The target was a SWIM-type domain-containing protein from Methanonatronarchaeia.

Target sequence: MTGGTDLPEIEEDVVELYGKRGKKAVRGVRRDCVKKYRDFWVVVGSKDHIVINDSFCDCEDYLYEVSSVNSDVEYCWHAIAVRLAKMTGRYSEVDAWYHEIQDLL

Starting minibinder sequence: GEKELNLLVKLHLKQAKPLKRRVIKRIQKEKGNKKYLIKKIDKLFDKYEKELFKINDKYGIGNSPESFKEIKKLLKKLKIEVKKILQ

Backbone model:
């Protein structure tokens, strides 16, 4: 069931729904920037960011825009990328728990 | 503090620092009662952090949708209260 839909099939819809954040997310998935850890996800970029529960991210977009009162922004591009990666099966796995690598993040 | 923290709680505590700094920076650009407003912000963030520890105690180490839902409510409440102080 993982990867039942592929990225080219949904790219236009994702960009229409999420705009620039969707475009960044599609690019990130295409470039293999989404990493699945045992108990969290990482999206690799200019800075690496942690995603939890397909919604929390430790990036500034989440902190200042997504989590704002009355925000029109539902997800940062990192959260969208994780959601897309799950749909398409396009991600790499890293066999590590947060507590094992927290000093590297 | 707790010996071991829920990952969502830990990350929200980590994010609270830059959020607080941004709020204080805004206050420092204002005329008037800067010292009083900063004191109110300090107390508000202390309360937020205490509530995060209570959520950690309630749900333990696991990352659950329920704990995240409660944390999101706390963060929204914090941002509402910050807006009130800055008005």
């Amino acid at each position: 069931m993982t990867g039942g839909t592929d990225l080219p099939e949904i790219e236009e819809d994702v960009v229409e729904l999420y705009g620039k954040r969707g475009k960044k997310a599609v690019r990130g998935v295409r470039r293999d920037c989404v990493k699945k850890y045992r108990d969290f996800w990482v999206v690799v970029g200019s800075k690496d960011h942690i995603v939890i529960n397909d919604s929390f991210c430790d990036c500034e977009d989440y902190l200042y825009e997504v989590s704002s009162v009355n925000s029109d922004v539902e997800y940062c591009w990192h959260a969208i990328a994780v959601r897309l990666a799950k749909m398409t099966g396009r991600y790499s796995e890293v066999d590590a728990w947060y507590h094992e690598i927290q000093d590297l993040l | 503090g707790e010996k071991e923290l829920n990952l969502l709680v830990k990350l929200h505590l980590k994010q609270a620092k830059p959020l607080k700094r941004r709020v204080i920076k805004r206050i420092q650009k204002e005329k008037g009662n800067k010292k009083y407003l900063i004191k109110k912000i300090d107390k508000l963030f202390d309360k937020y952090e205490k509530e995060l520890f209570k959520i950690n105690d309630k749900y333990g180490i696991g990352n659950s949708p329920e704990s995240f839902k409660e944390i999101k409510k706390l963060l929204k409440k914090l941002k509402i209260e910050v807006k009130k102080i800055l008005q």

Nothing was measured in the lab: all structures and outcomes came from computational prediction.

## Trial 1: K72L

The starting binder served as the first working design. Its K72, in helix 3, only grazed target Y62. Predicted affinity decreased sharply with leucine, and the binder could no longer be placed with confidence. So slight a contact did not explain the loss. The mutation was dropped.

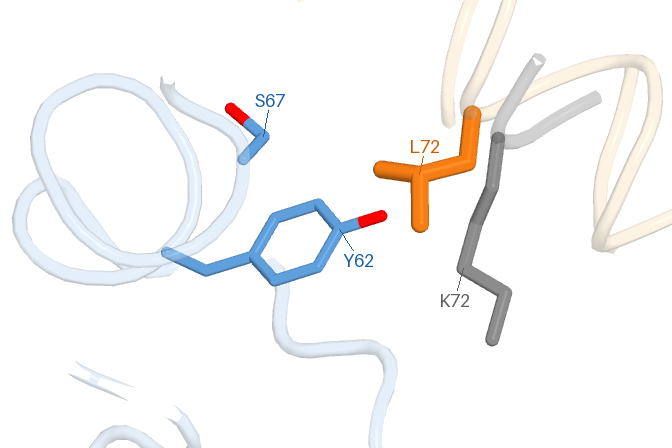
K72L near target Y62 and S67, with the old side chain gray, the new one orange and target residues blue. Throughout, dashed lines are the polar contacts of just the one model drawn; the description keeps to bonds found in a majority of the models.

## Trial 2: L11N

Binder L11, in helix 1, packed against target I50 and F56. Asparagine brought a large decrease in predicted affinity and left no reliable pose. A shorter, polar side chain probably could not cover this hydrophobic patch.

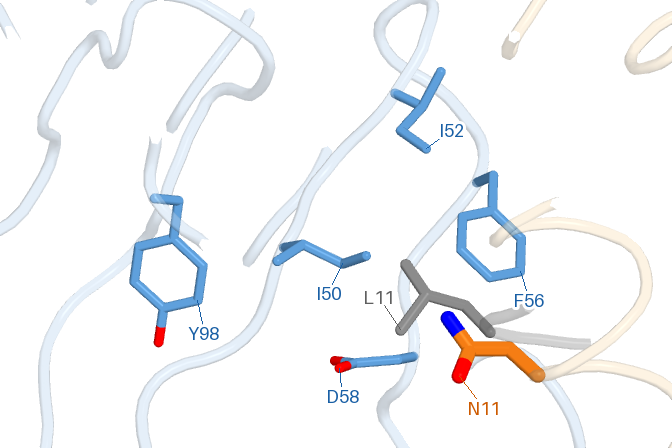
L11N among target I50, I52, F56, D58 and Y98.

## Trial 3: N33E

N33 lay in a binder loop, without lasting target contact. With glutamate there, predicted affinity fell steeply. The binding mode became uncertain, for reasons the contacts did not reveal.

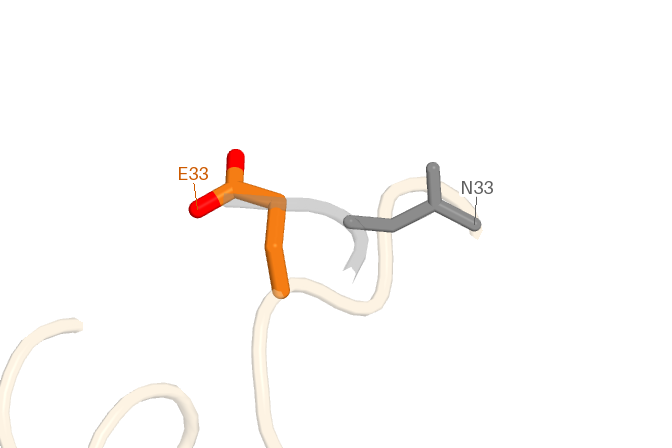
N33E, with no target residue near enough to show.

## Trial 4: K72V+K79Y

In binder helix 3, K72 brushed target Y62, while K79 lay against target S67 and hydrogen-bonded to it and to the L63 backbone. Together the mutations greatly decreased predicted affinity, and no dependable complex emerged. Losing K79's hydrogen bonds may have mattered, but neither mutation was tried alone.

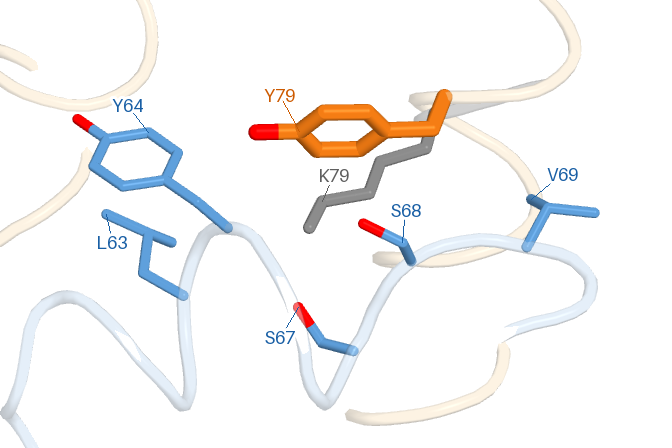
K79Y overlaid on the earlier pose, near target L63, Y64 and S67.

## Trial 5: K14L

Binder K14, in helix 1, had no consistent partner on the target. Predicted affinity decreased with leucine, and the binder's placement became doubtful. No lost contact accounted for this.

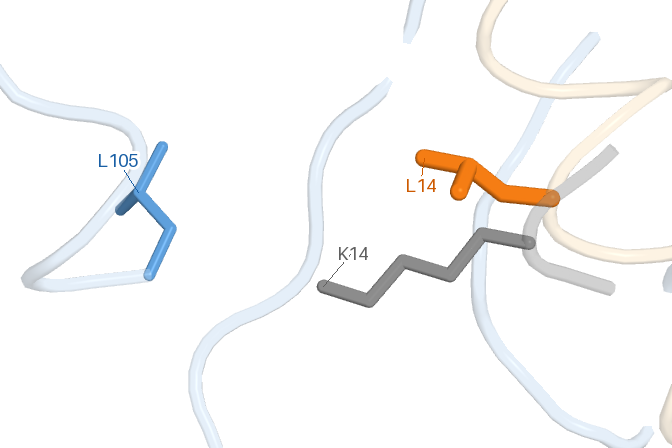
K14L beside target L105.

## Trial 6: L7F

L7, in binder helix 1, rested on target I52 and Y98. Phenylalanine decreased predicted affinity substantially, leaving the pose unresolved. Although still hydrophobic, the ring was perhaps too bulky for the space.

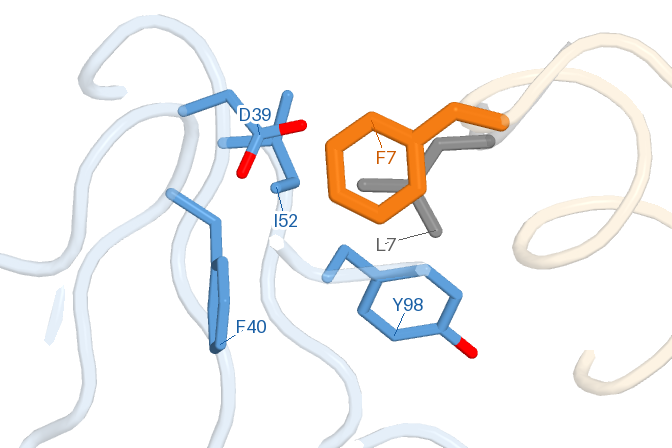
L7F among target D39, F40, I52 and Y98.

## Trial 7: L8F+L75P

Binder L8, in helix 1, packed against target I52 and F56, and binder L75, in helix 3, against target S67. The pair produced a large decrease in predicted affinity, with no trustworthy pose. Proline may have disrupted helix 3, or phenylalanine crowded the interface; the effects could not be separated.

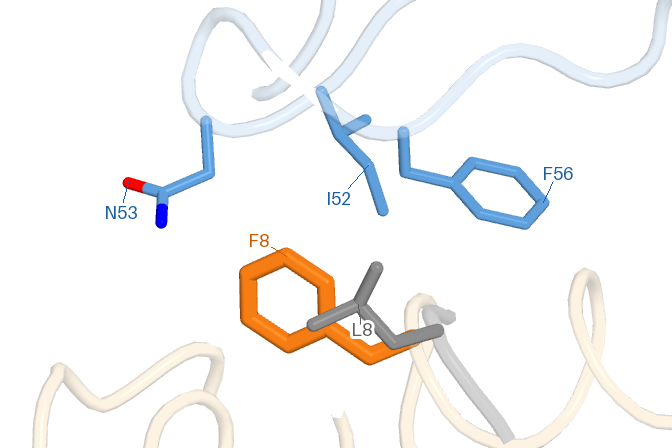
L8F near target I52, N53 and F56.

## Trial 8: R22Y

Binder R22, in helix 1, leaned on target Y64. Predicted affinity dropped sharply with tyrosine, and the complex could not be modelled confidently. A rigid, neutral ring may have been a poor substitute for a flexible, positive side chain beside an aromatic residue.

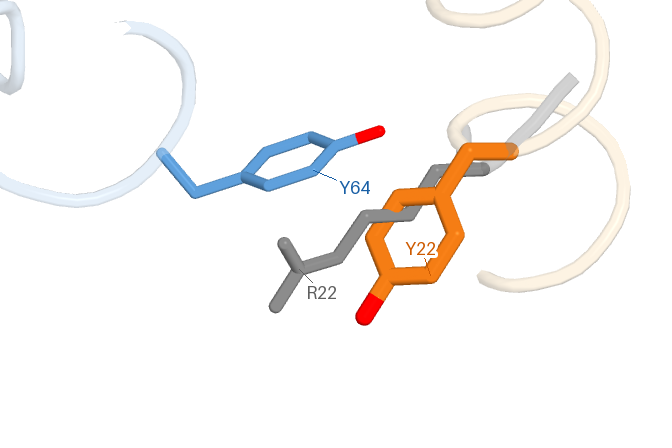
R22Y overlaid on the earlier pose, beside target Y64.

## Trial 9: L19F

L19, in binder helix 1, sat against target L63 and Y64. A steep decrease in predicted affinity followed the change to phenylalanine. No clear pose remained, possibly because the larger side chain did not fit where leucine had.

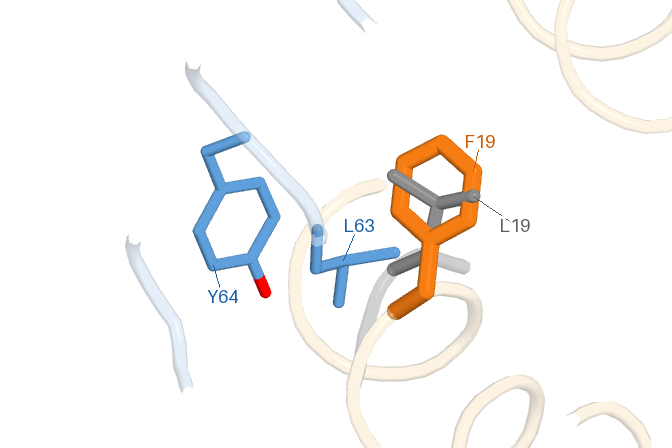
L19F beside target L63 and Y64.

## Trial 10: K10N

Binder K10, in helix 1, packed against target Y98 and hydrogen-bonded to target Q102. Asparagine decreased predicted affinity. It only skimmed those two residues, probably because it lacked lysine's reach. Elsewhere, binder N63 traded its packing against target I52 for a hydrogen bond to target N53.

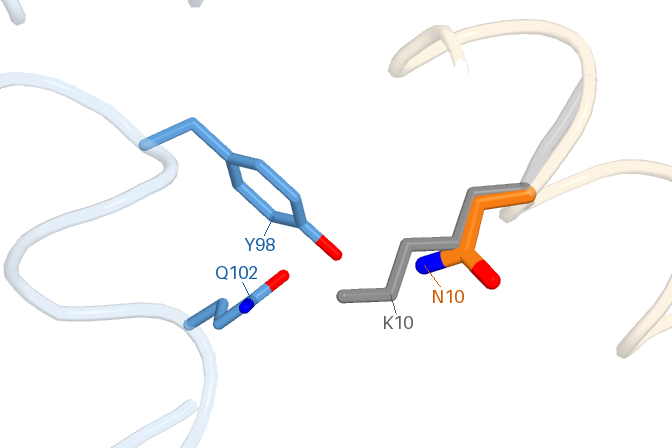
K10N beside target Y98 and Q102.

## Trial 11: L11Q

Glutamine replaced binder L11, the helix 1 residue covering target I50 and F56. Predicted affinity decreased greatly, and the binder had no convincing placement. Since the shorter asparagine had fared similarly, polarity seemed a likelier cause than length.

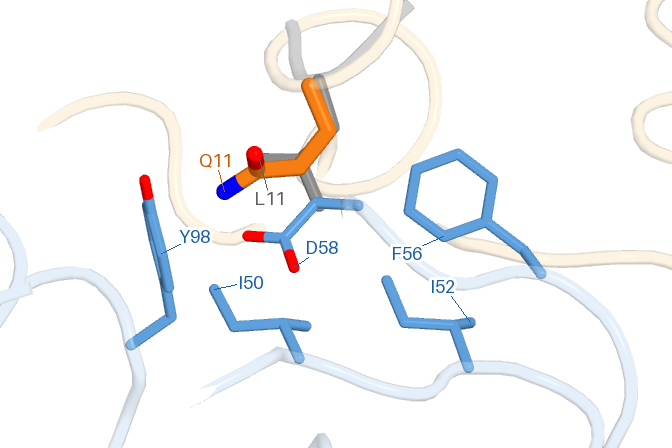
L11Q overlaid on the earlier pose, near target I50, I52 and F56.

## Trial 12: G62S

G62, in the binder loop before helix 3, made no sustained target contact. Serine increased predicted affinity, and this variant replaced the starting sequence as the working design. S62 had no steady partner either, so contacts did not explain the gain. Serine, being less flexible than glycine, may have steadied the loop.

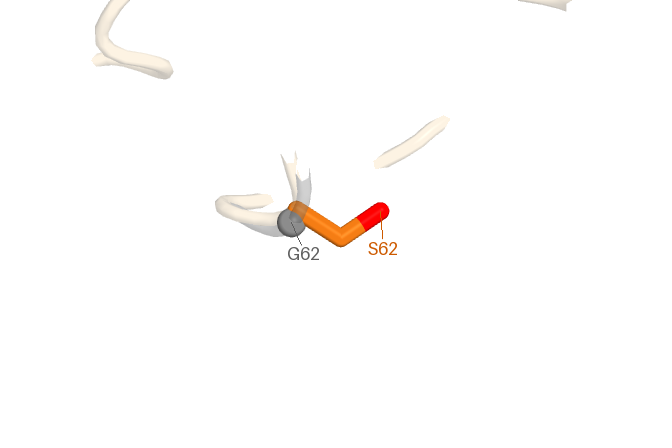
G62S, with no target residue close enough to draw.

## Trial 13: L11N

With G62S in place, binder L11 still packed against target I50 and F56. Changing it to asparagine sharply decreased predicted affinity relative to the new working design. The pose was again uncertain, suggesting that the patch still needed a hydrophobic partner.

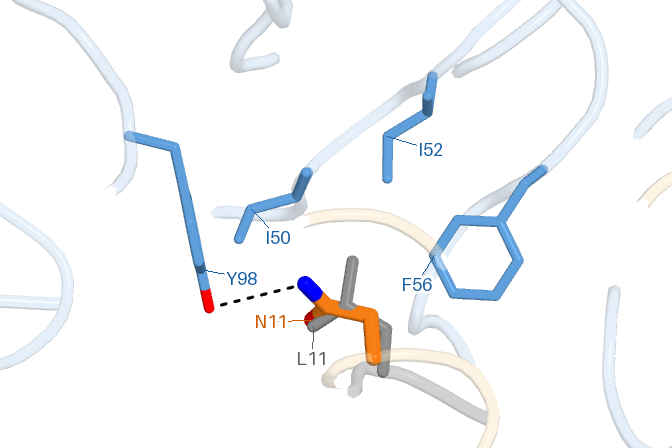
L11N among target I50, I52, F56 and Y98.

## Trial 14: N63Y

Binder loop residue N63 lay against target I52 and made a backbone hydrogen bond to target N53. Tyrosine caused a large decrease in predicted affinity, and no reliable binding mode remained. Its bulk, or the loss of a turn shape that asparagine adopts readily, may have distorted the loop.

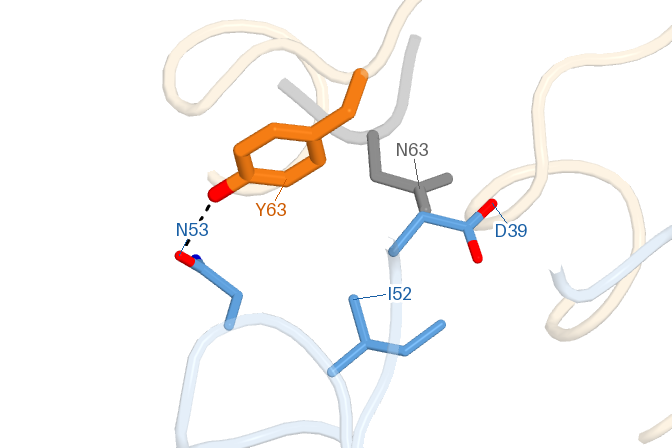
N63Y near target D39, I52 and N53.

## Trial 15: L19Q+F68Y

Binder L19, in helix 1, contacted target L63 and Y64, while binder F68, in helix 3, packed against target N53, S55 and F56. Predicted affinity fell far below that of the working design, and the pose became unclear. Both mutations put polar groups at packing sites, a plausible cost, but neither could be singled out.

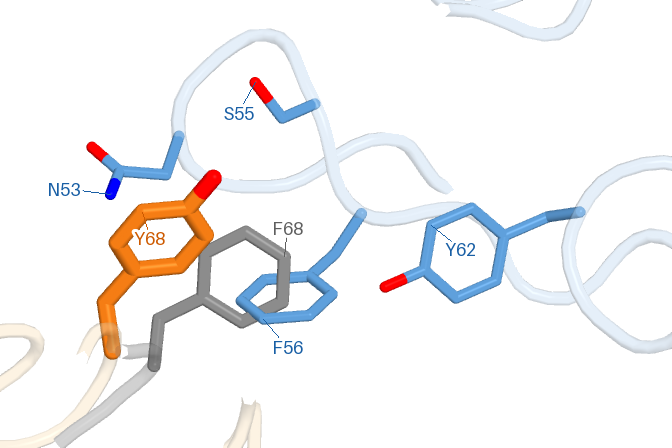
F68Y among target N53, S55, F56 and Y62.

## Trial 16: E4Y

E4, in the binder loop leading into helix 1, had no persistent target contact. Predicted affinity increased greatly with tyrosine, and E4Y joined G62S in the working design.

Y4 packed against target Y98, H99 and Q102, so its broad ring probably helped by extending the interface. Binder L5 also gained a backbone hydrogen bond to target Y98, and binder L7 reached target I50. Binder K10 lost its packing against target Y98 and moved its hydrogen bond with target Q102 to that residue's backbone.

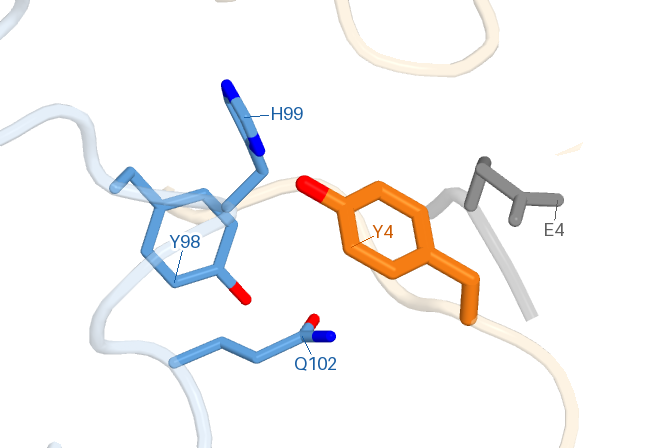
E4Y beside target Y98, H99 and Q102.

## Trial 17: Q15N+K69E

Binder Q15, in helix 1, now packed against target D58 and L63 and hydrogen-bonded to the backbone of target D58 and C59. Binder K69, in helix 3, had no regular target contact. The pair increased predicted affinity, and both were kept.

N15 retained only the packing against target L63, E69 made no lasting contact, and binder S64 gained a backbone hydrogen bond to target N53. The binder may have settled differently, but the contacts did not clearly explain the gain, and neither mutation could be credited alone.

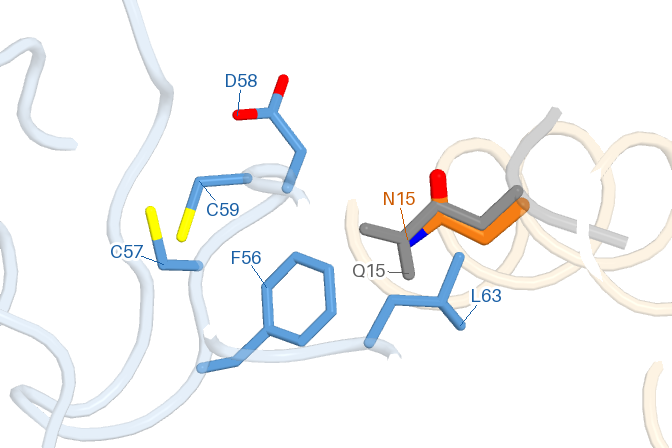
Q15N near target F56, C57, D58, C59 and L63.

## The resulting design

The best design carried E4Y+Q15N+G62S+K69E. Its predicted affinity was far above that of the start, and its interface was modelled with confidence.

Final sequence: GEKYLNLLVKLHLKNAKPLKRRVIKRIQKEKGNKKYLIKKIDKLFDKYEKELFKINDKYGISNSPESFEEIKKLLKKLKIEVKKILQ

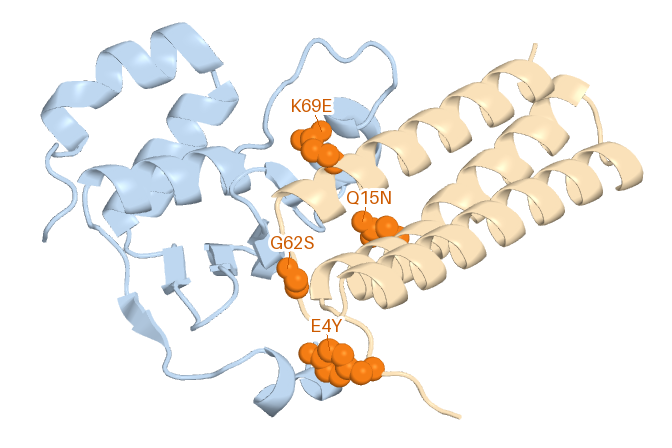
The whole final complex, with the target pale blue, the binder pale orange and the side chains of E4Y+Q15N+G62S+K69E as orange spheres.

## What this target wants

The predictions favored an interface carried by binder helix 1, with leucines at 7, 8 and 11 covering the target's hydrophobic I50, I52 and F56 patch. Binder N15, L19 and R22 continued that face onto target L63 and Y64. At the other end, the predictions preferred tyrosine at binder position 4, against target Y98, and long lysines at 10 and 14, which in the final design hydrogen-bonded to the backbone of target Q102 and L105, respectively.

The favored binder loop had serine at 62 and asparagine at 63, with backbone hydrogen bonds from 63 and 64 to target N53. Helix 3 supplied aromatic F68 against target F56 and its neighbors, and K79 as a hydrogen-bond donor to target L63 and S67, although neither was mutated alone.

The predictions argued against polar side chains at binder position 11, aromatic rings at 7, 19, 22 and 63, and asparagine at 10. They also disfavored K14L, N33E and K72L, so having little target contact did not make a position safe to change.